# Fitting a nanobody to a proteasome beta subunit

A protein surface that mixes charged and oily side chains makes conflicting demands. A binder gains by shielding the oily groups from water, but pays for any polar group it buries without a partner. The site here, on proteasome subunit beta from Monodopsidaceae, posed that problem: a helical stretch mixed glutamate and lysine with leucine and phenylalanine, while nearby strands offered backbone groups for hydrogen bonding.

Every structure and binding outcome described here was computed, not measured.

Target sequence: MDTLLGIKGDGFVLIAADASAARSILVFKTDQDKIAALDSHKLLAAAGPNADCSNLTEYVQKNMALYEFNNDLKLGTHAAANFIRRTLATALRKGPYQTNLLLGGFDEKDGAALYFLDYLGSMQKVNFGAQGYASNFTLSIFDREYREGMTLPEAEVVLEKAKKELAVRFLISQPKWIMKVVDKDGVRTL

Starting nanobody: QVQLVESGGGLVQPRGSLRLSCAASGFISSILVISWYRQAPGKEREMVSTILIKEGKTNYSDSVKGRFTISRDNAKNTVYLHMNSLKPEDTAVYYCNALTKYGYPWGQGTQVTVSS

Modelled complex:
Amino acid sequence: MDTLLGIKGDGFVLIAADASAARSILVFKTDQDKIAALDSHKLLAAAGPNADCSNLTEYVQKNMALYEFNNDLKLGTHAAANFIRRTLATALRKGPYQTNLLLGGFDEKDGAALYFLDYLGSMQKVNFGAQGYASNFTLSIFDREYREGMTLPEAEVVLEKAKKELAVRFLISQPKWIMKVVDKDGVRTL
Amino acid sequence: QVQLVESGGGLVQPRGSLRLSCAASGFISSILVISWYRQAPGKEREMVSTILIKEGKTNYSDSVKGRFTISRDNAKNTVYLHMNSLKPEDTAVYYCNALTKYGYPWGQGTQVTVSS
């Protein structure tokens, strides 16, 4: 029941996730934060079983912190995406992390980037993305509304439109949303 | 979720010493890394020292190696920056920062002034 949304605009990536944790009809939590910071300039949103998401996210965070510590160099966003892809692919042989991901980052040299990753090791650089419940419906909204060079307020309007259409279409109580952005100044929660 | 509060700044003579403290509160089990940064007037914020919380490994910028030491007190949830042989160039606002599972919080900063 996880929903992840992401939009890359002019110099930023905006990521949103629903804050619910539920099993069947039982809601366990209404403020679960599915969007982790990997470093000062990277956000990772994860959808799937809680243990898989937590274990993958923590593994990636620790390895990236060790890399920066050992090399005095922050990984670029593309390199981080490849590291995550390889981690997921390696895990397939022994016990996959059943996690589907959106990675957003900002690099001084390459600017803003958004990556779609799935637990089978697929990786794609995208302008917008969605994971989880009703993702095909959400992607169709983004495909209709997305414009290159969008400002943050414009991207927020598109996200709000998607949230409202999801609530109406699927007749379910939408949980609280958590939204985070990354730009040249780093990660922050909206 | 995680709050950081710096303390220990002040006015000090060249070649003097200070100890800065970064006290962490809130969801402290989520903290992976604590770093000290500094920002002098008109300059960009720069990294000074870093400690990996679980591993205890430390690193330093070239400008402070041999003079500054980062350490931690897990019982008090506090990271220290021990600054020795201070120079006028060390004058800056010093910030602590944490990489946590869910965010990248900063403290409010503490002023260090090294003057003759």
């Amino acid at each position: 029941m996880d929903t992840l949304l992401g939009i890359k605009g002019d110099g930023f990536v905006l990521i949103a996730a629903d804050a619910s944790a539920a099993r069947s009809i039982l809601v366990f939590k209404t403020d679960q934060d599915k969007i982790a910071a990997l470093d000062s300039h990277k956000l990772l949103a994860a959808a799937g079983p809680n243990a898989d998401c937590s274990n993958l996210t923590e593994y990636v965070q620790k390895n990236m912190a060790l890399y920066e510590f050992n090399n005095d160099l922050k990984l670029g966003t593309h390199a981080a995406a490849n590291f995550i892809r390889r981690t997921l692919a390696t895990a397939l042989r022994k016990g996959p992390y059943q996690t589907n991901l959106l990675l957003g980052g900002f690099d001084e040299k390459d600017g803003a980037a958004l990556y779609f990753l799935d637990y089978l090791g697929s990786m794609q650089k995208v302008n917008f993305g969605a994971q989880g419940y009703a993702s095909n419906f959400t992607l169709s909204i983004f495909d209709r509304e997305y414009r290159e060079g969008m400002t943050l307020p414009e991207a927020e309007v598109v996200l709000e439109k998607a949230k409202k259409e999801l609530a109406v279409r699927f007749l379910i109580s939408q949980p609280k949303w958590i939204m985070k952005v990354v730009d040249k100044d780093g990660v922050r929660t909206l | 979720q995680v709050q950081l509060v710096e303390s220990g700044g002040g006015l000090v003579q060249p070649r003097g010493s200070l100890r800065l403290s970064c006290a962490a509160s809130g969801f402290i089990s989520s903290i992976l890394v604590i770093s000290w940064y500094r920002q002098a007037p008109g300059k960009e914020r720069e990294m000074v020292s870093t400690i990996l919380i679980k591993e205890g490994k430390t690193n330093y910028s070239d400008s402070v190696k041999g003079r500054f030491t980062i350490s931690r007190d897990n019982a008090k949830n506090t990271v220290y920056l021990h600054m020795n042989s201070l120079k006028p160039e060390d004058t800056a606002v010093y910030y602590c920062n944490a990489l946590t599972k869910y965010g990248y919080p900063w403290g409010q900063g503490t002023q260090v002034t090294v003057s003759s």

Residues are numbered sequentially along each chain, not by an antibody scheme. All mutations were in the nanobody, and each trial was compared with the reference, the best design up to that point.

## 1. K101R/Y102G

In CDR3, K101 made a backbone hydrogen bond to target Q61. Y102 lay against target D33 and made a backbone hydrogen bond to target K180.

The pair was predicted to be tolerated but no improvement, so the reference stayed. R101 now hydrogen-bonded to target S54, while G102 lost the D33 contact and kept the K180 bond. The tyrosine ring may have been dispensable, or arginine may have offset its loss.

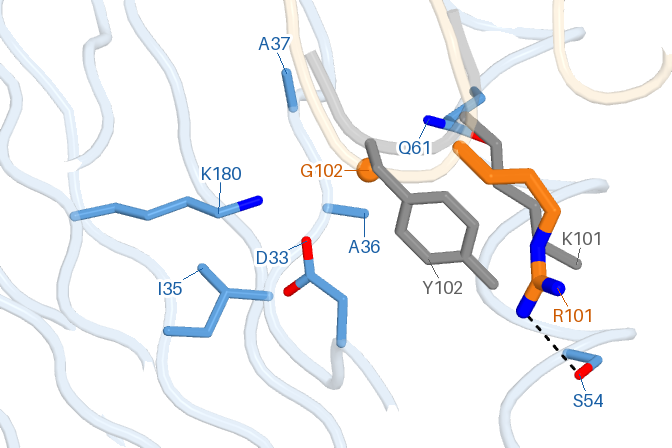
K101R/Y102G near target D33, S54, Q61 and K180, with old side chains gray, new ones orange and target residues blue. These views use one predicted model apiece and draw its polar contacts as dashes; the discussion ignores those that don't recur across predictions.

## 2. L32S/K101E

L32 in CDR1 rested on target Q61, the residue that K101 also bonded to.

These mutations were predicted to be severely damaging and were dropped. No reliable binding pose emerged. Serine removed nonpolar surface and glutamate reversed a charge beside an acid-rich site, so either could have been responsible.

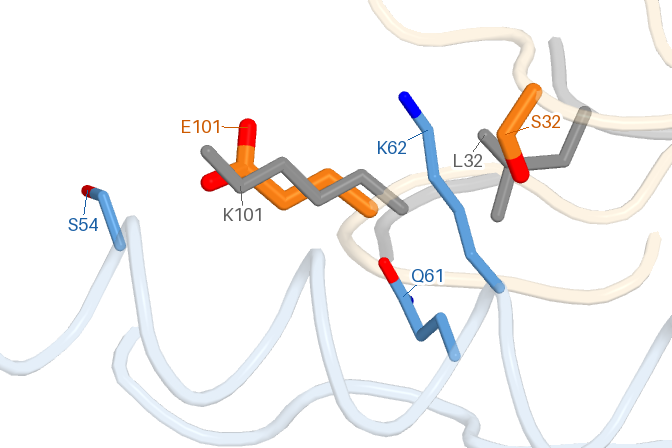
L32S/K101E with target S54, Q61 and K62.

## 3. K101G/Y104F

Alongside K101 and its bond to target Q61, this trial changed Y104, which lay across target D39 and S40.

The variant was predicted to bind far worse and was set aside. It could not be placed with confidence. Glycine may have loosened CDR3, or the tyrosine hydroxyl may have mattered beside those polar residues.

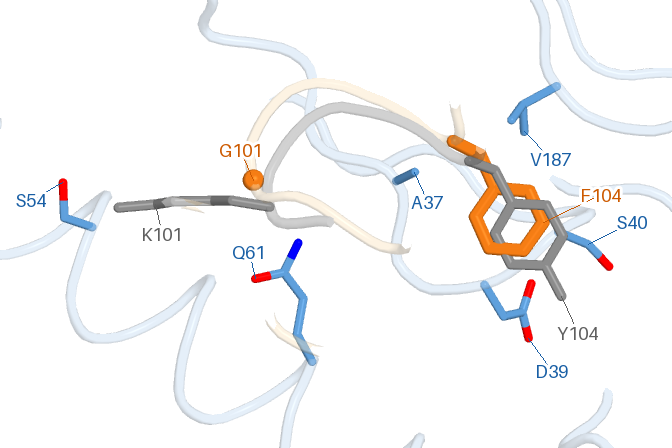
K101G/Y104F with target D39, S40, S54 and Q61.

## 4. L99A/T100V

In CDR3, L99 leaned on target A37, and T100 made a backbone hydrogen bond to target Q61.

The combination was predicted to be very harmful, leaving the reference unchanged. With no dependable pose, the cause remained open: alanine removed packing bulk, while valine removed a hydroxyl that might have supported the loop.

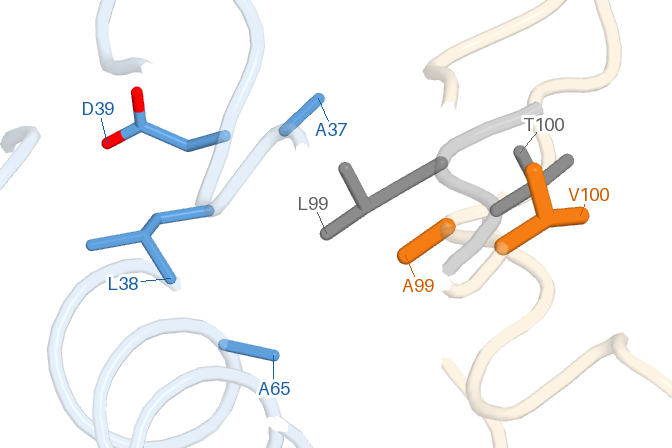
L99A/T100V with target A37, L38, D39 and A65.

## 5. N59V/G103D

N59 in CDR2 sat against target F69, while G103 in CDR3 only grazed target A37.

Together the mutations were predicted to be advantageous, and both entered the reference. V59 still met F69, and D103 remained at the fringe. Elsewhere, nanobody M47, L52 and E55 gained contacts with target E68, L66 and K62, respectively. Valine plausibly suited the aromatic ring better than a polar amide did, although the two mutations were not tested separately.

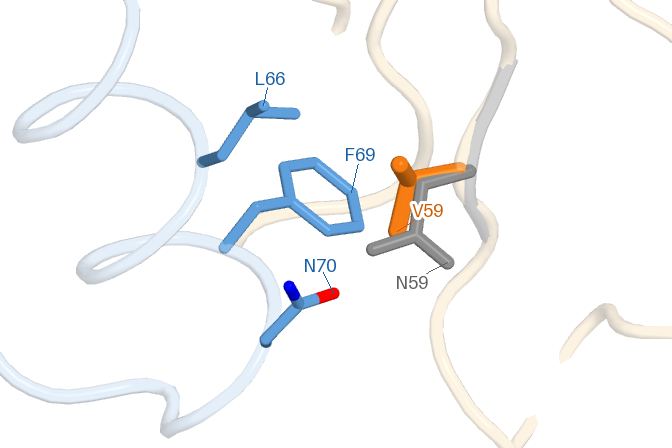
N59V with target L66, F69 and N70, the old binder overlaid on the new pose.

## 6. T100W/D103R

T100 had supplied a backbone bond to target Q61, and D103 just brushed target A37.

Predicted binding was much worse, and neither mutation was kept. The variant had no trustworthy pose. Tryptophan may have crowded the loop, and arginine brought both extra length and the opposite charge.

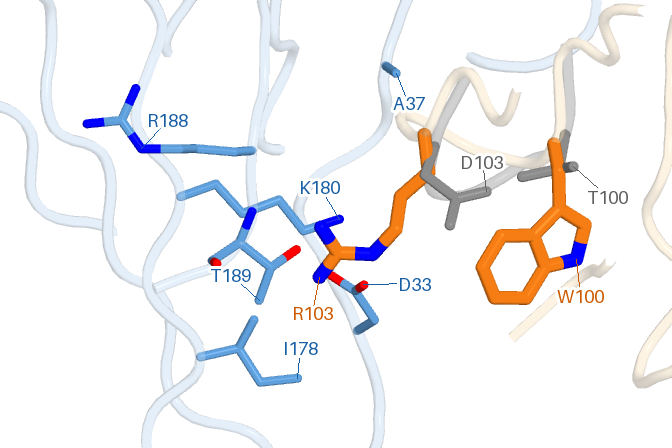
T100W/D103R overlaid on the earlier design's pose, with target D33, A37 and K180.

## 7. L99I/Y104N

In the current reference, L99 touched target Q61, and Y104 covered target D39 and S40.

This pair was predicted to be harmful and was discarded. I99 made only glancing contact with target A65, N104 scarcely reached D39 and S40, and nanobody Y102 lost its bond to target K180. Altered branching and a smaller side chain probably left CDR3 less well seated.

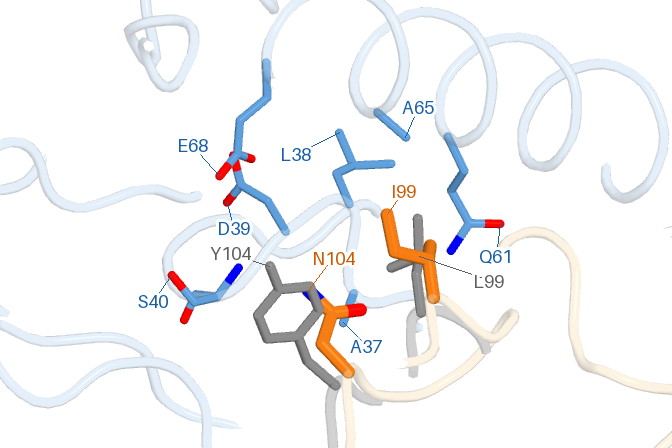
L99I/Y104N with target D39, S40, Q61 and A65.

## 8. Y102M

Y102 had its side chain against target D33 and its backbone bonded to target K180.

Methionine was predicted to be harmless but no better, so tyrosine stayed. M102 kept both interactions and added a backbone-to-backbone hydrogen bond with target A37. Together with the glycine in trial 1, this suggested that the position worked mainly through its backbone.

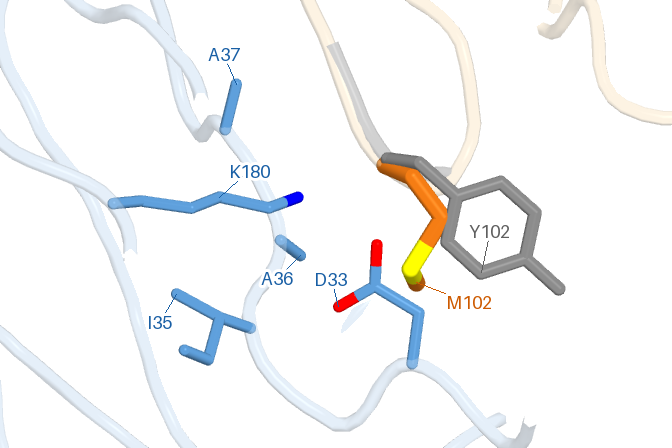
Y102M with target D33, A37 and K180.

## 9. V59Y

V59 was nestled against target F69.

Tyrosine here was predicted to be highly damaging, and valine was retained. No convincing pose was found. Aromatic rings can pair well, but this one was probably too large for the space beside F69.

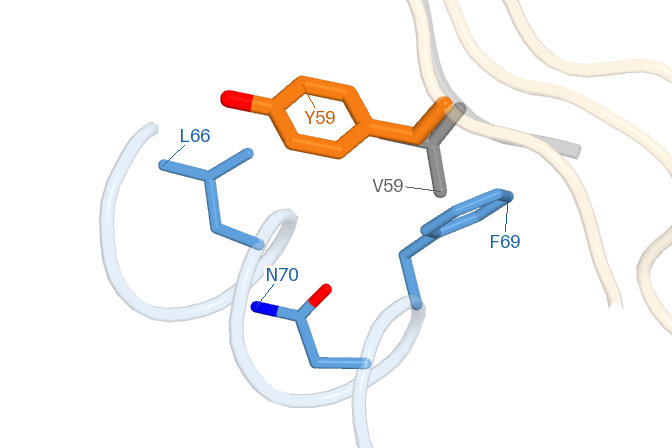
V59Y with target L66, F69 and N70.

## 10. T50A/K57V

Both residues belonged to CDR2: T50 touched target F69, and K57 now lay on target L66.

The double mutant was predicted to bind better and became the reference. A50 kept the F69 contact, whereas V57 had no consistent partner. Removing a hydroxyl and a charge from beside this oily patch may have made it easier to bury, though neither mutation could be credited alone.

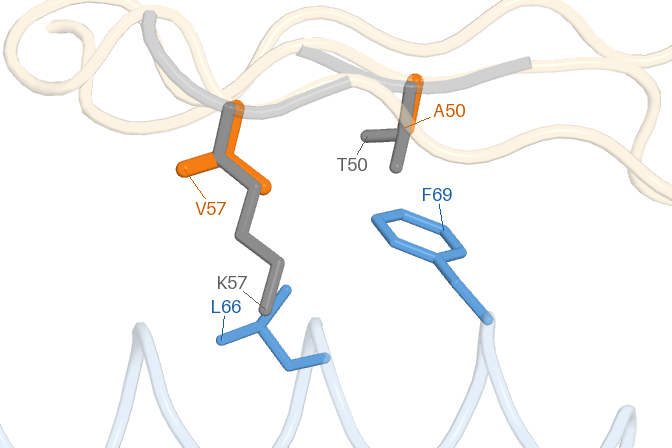
T50A/K57V with target L66 and F69.

## 11. S35D/D103S

S35, in CDR1, contacted target F69, while D103 only skimmed target A37.

The changes were predicted to be strongly harmful and were not carried forward. The pose became uncertain. Burying aspartate against a phenyl ring would be costly, but losing D103 could also have contributed.

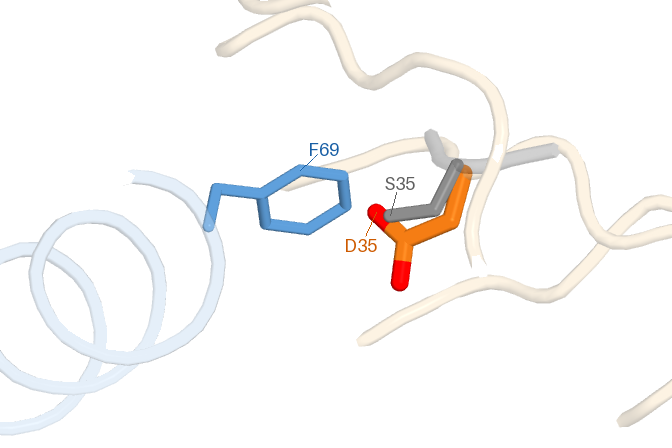
S35D with target F69.

## 12. L32W/L99M

L32 rested on target E58 and Q61, and L99 also touched Q61.

Replacing both leucines was predicted to be very damaging, so they stayed. No reliable pose remained. Tryptophan may have been too bulky against the helix, and flexible methionine may have fitted less snugly.

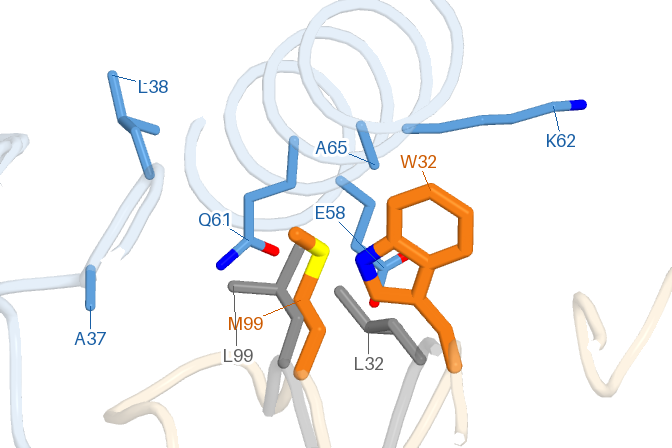
L32W/L99M with target E58, Q61, K62 and A65.

## 13. L32Y

This time L32, against target E58 and Q61, was changed alone.

The variant was predicted to bind far worse and was rejected. It too lacked a credible pose. Taken with the paired serine and tryptophan trials, this suggested that the position called for a medium-sized aliphatic side chain.

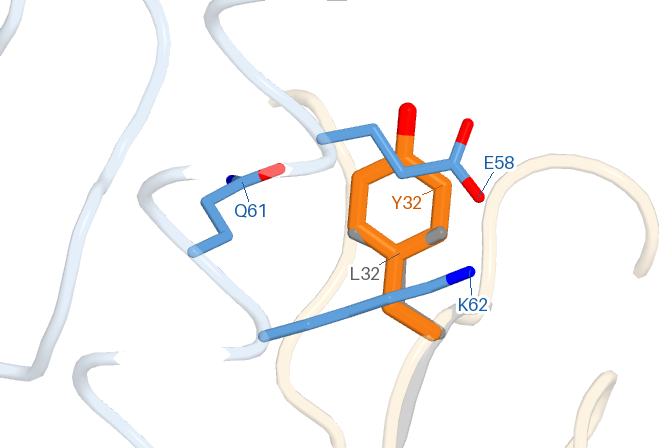
L32Y with target E58, Q61 and K62.

## 14. L52F

L52 in CDR2 lay against target L66.

Phenylalanine was predicted to be strongly advantageous and joined the reference. F52 kept L66 and also reached target K62 and A65. The broader ring probably covered nonpolar surface that leucine had left exposed, including the hydrocarbon stem of the lysine.

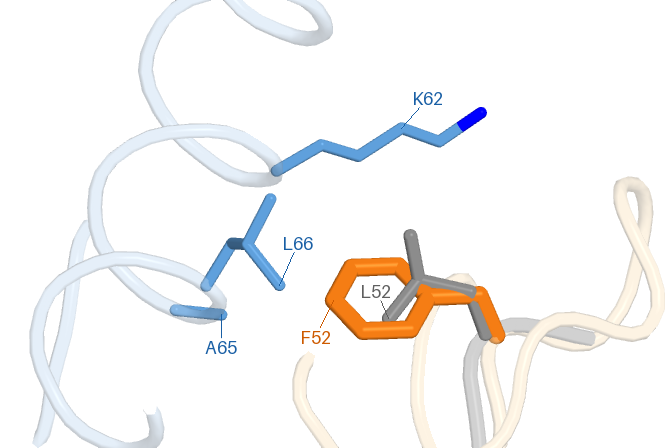
L52F with target K62, A65 and L66.

## 15. V59I

V59 still sat against target F69.

Isoleucine was predicted to be helpful and was carried forward. I59 kept that contact, and nanobody V33 and F52 now met F69 too, although nanobody M47 lost touch with target E68. One extra carbon seemed to tighten the packing around the ring without the bulk of tyrosine.

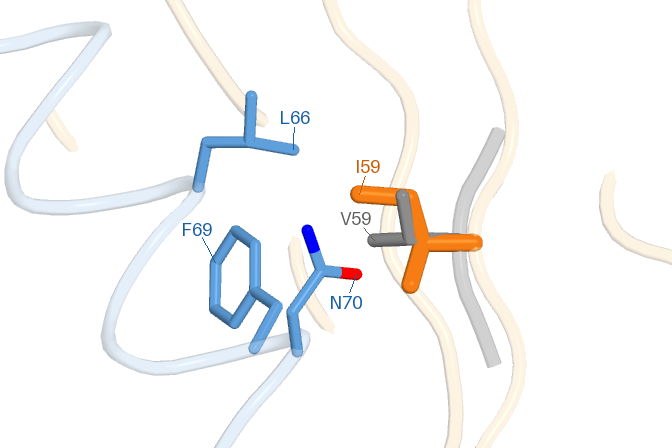
V59I with target L66, F69 and N70.

## 16. A50V

A50 presented its methyl group to target F69.

With valine, the nanobody was predicted to bind worse, so alanine remained. V50 still touched F69, but nanobody V33 and F52 no longer did. A branched side chain probably held the ring away from them, consistent with the earlier gain when similarly shaped threonine was replaced alongside K57.

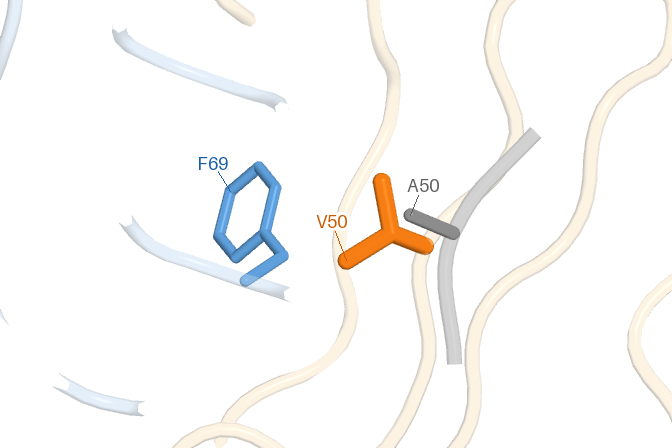
A50V with target F69.

## 17. D103I

D103 made only marginal contact with target A37.

Isoleucine was predicted to be severely harmful and was not adopted. I103 remained peripheral. Nanobody Y102 lost a backbone bond to A37 that the reference had by then acquired, while nanobody K101 gained hydrogen bonds to target A37, S54 and Q61. These contacts did not explain so large a loss, though aspartate may have helped shape the loop.

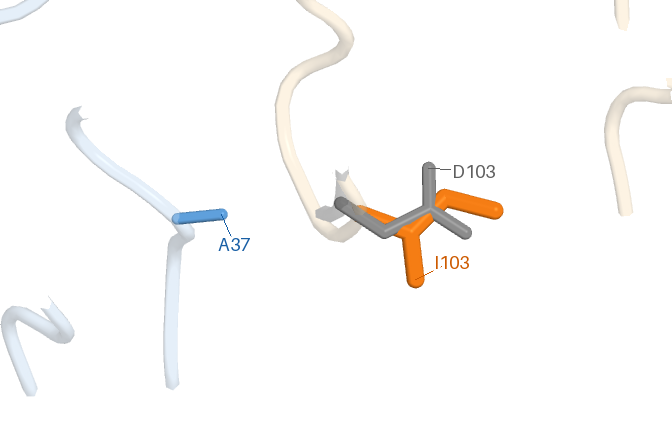
D103I with target A37.

## The final design

The best design came from trial 15 and carried T50A/L52F/K57V/N59I/G103D. It was predicted to bind far better than the starting nanobody, with a confidently modelled interface.

Final nanobody: QVQLVESGGGLVQPRGSLRLSCAASGFISSILVISWYRQAPGKEREMVSAIFIKEGVTIYSDSVKGRFTISRDNAKNTVYLHMNSLKPEDTAVYYCNALTKYDYPWGQGTQVTVSS

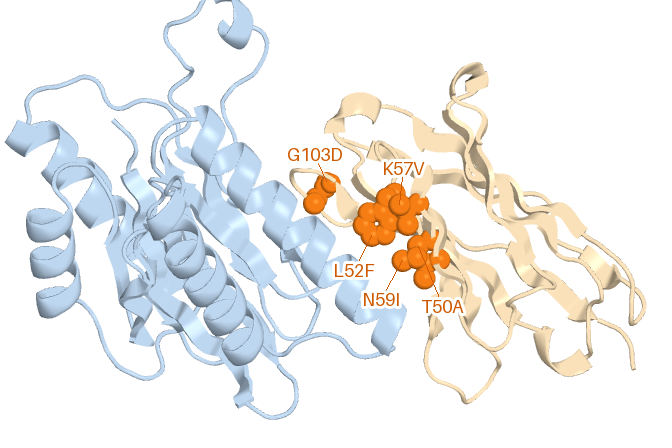
The final complex, with the target pale blue, the binder pale orange and side chains that differ from the start as orange spheres.

## What this target wants

The predictions favored a close, largely nonpolar fit around target F69, formed by nanobody V33, S35, M47, A50, F52 and I59. Size mattered at each position varied alone: small at 50, branched and aliphatic at 59, and aromatic at 52, where the ring also covered target K62, A65 and L66. Polar contacts flanked this patch, with nanobody E55 forming a salt bridge to target K62 and nanobody Y37 hydrogen-bonding to target E68.

Elsewhere, the predictions favored keeping nanobody L32 and L99 against target Q61, T100 with its backbone bond to that residue, and Y104 over target D39 and S40, although most of that evidence came from paired mutations. Nanobody position 102 accepted different side chains while its backbone bonded to target K180. Aspartate was worth retaining at 103 despite its slight contact.

The clearest nanobody changes to avoid were tyrosine at 32 or 59, valine at 50 and isoleucine at 103, with a charge at 35 also suspect. Added bulk was predicted to help only where the target appeared to leave room for it.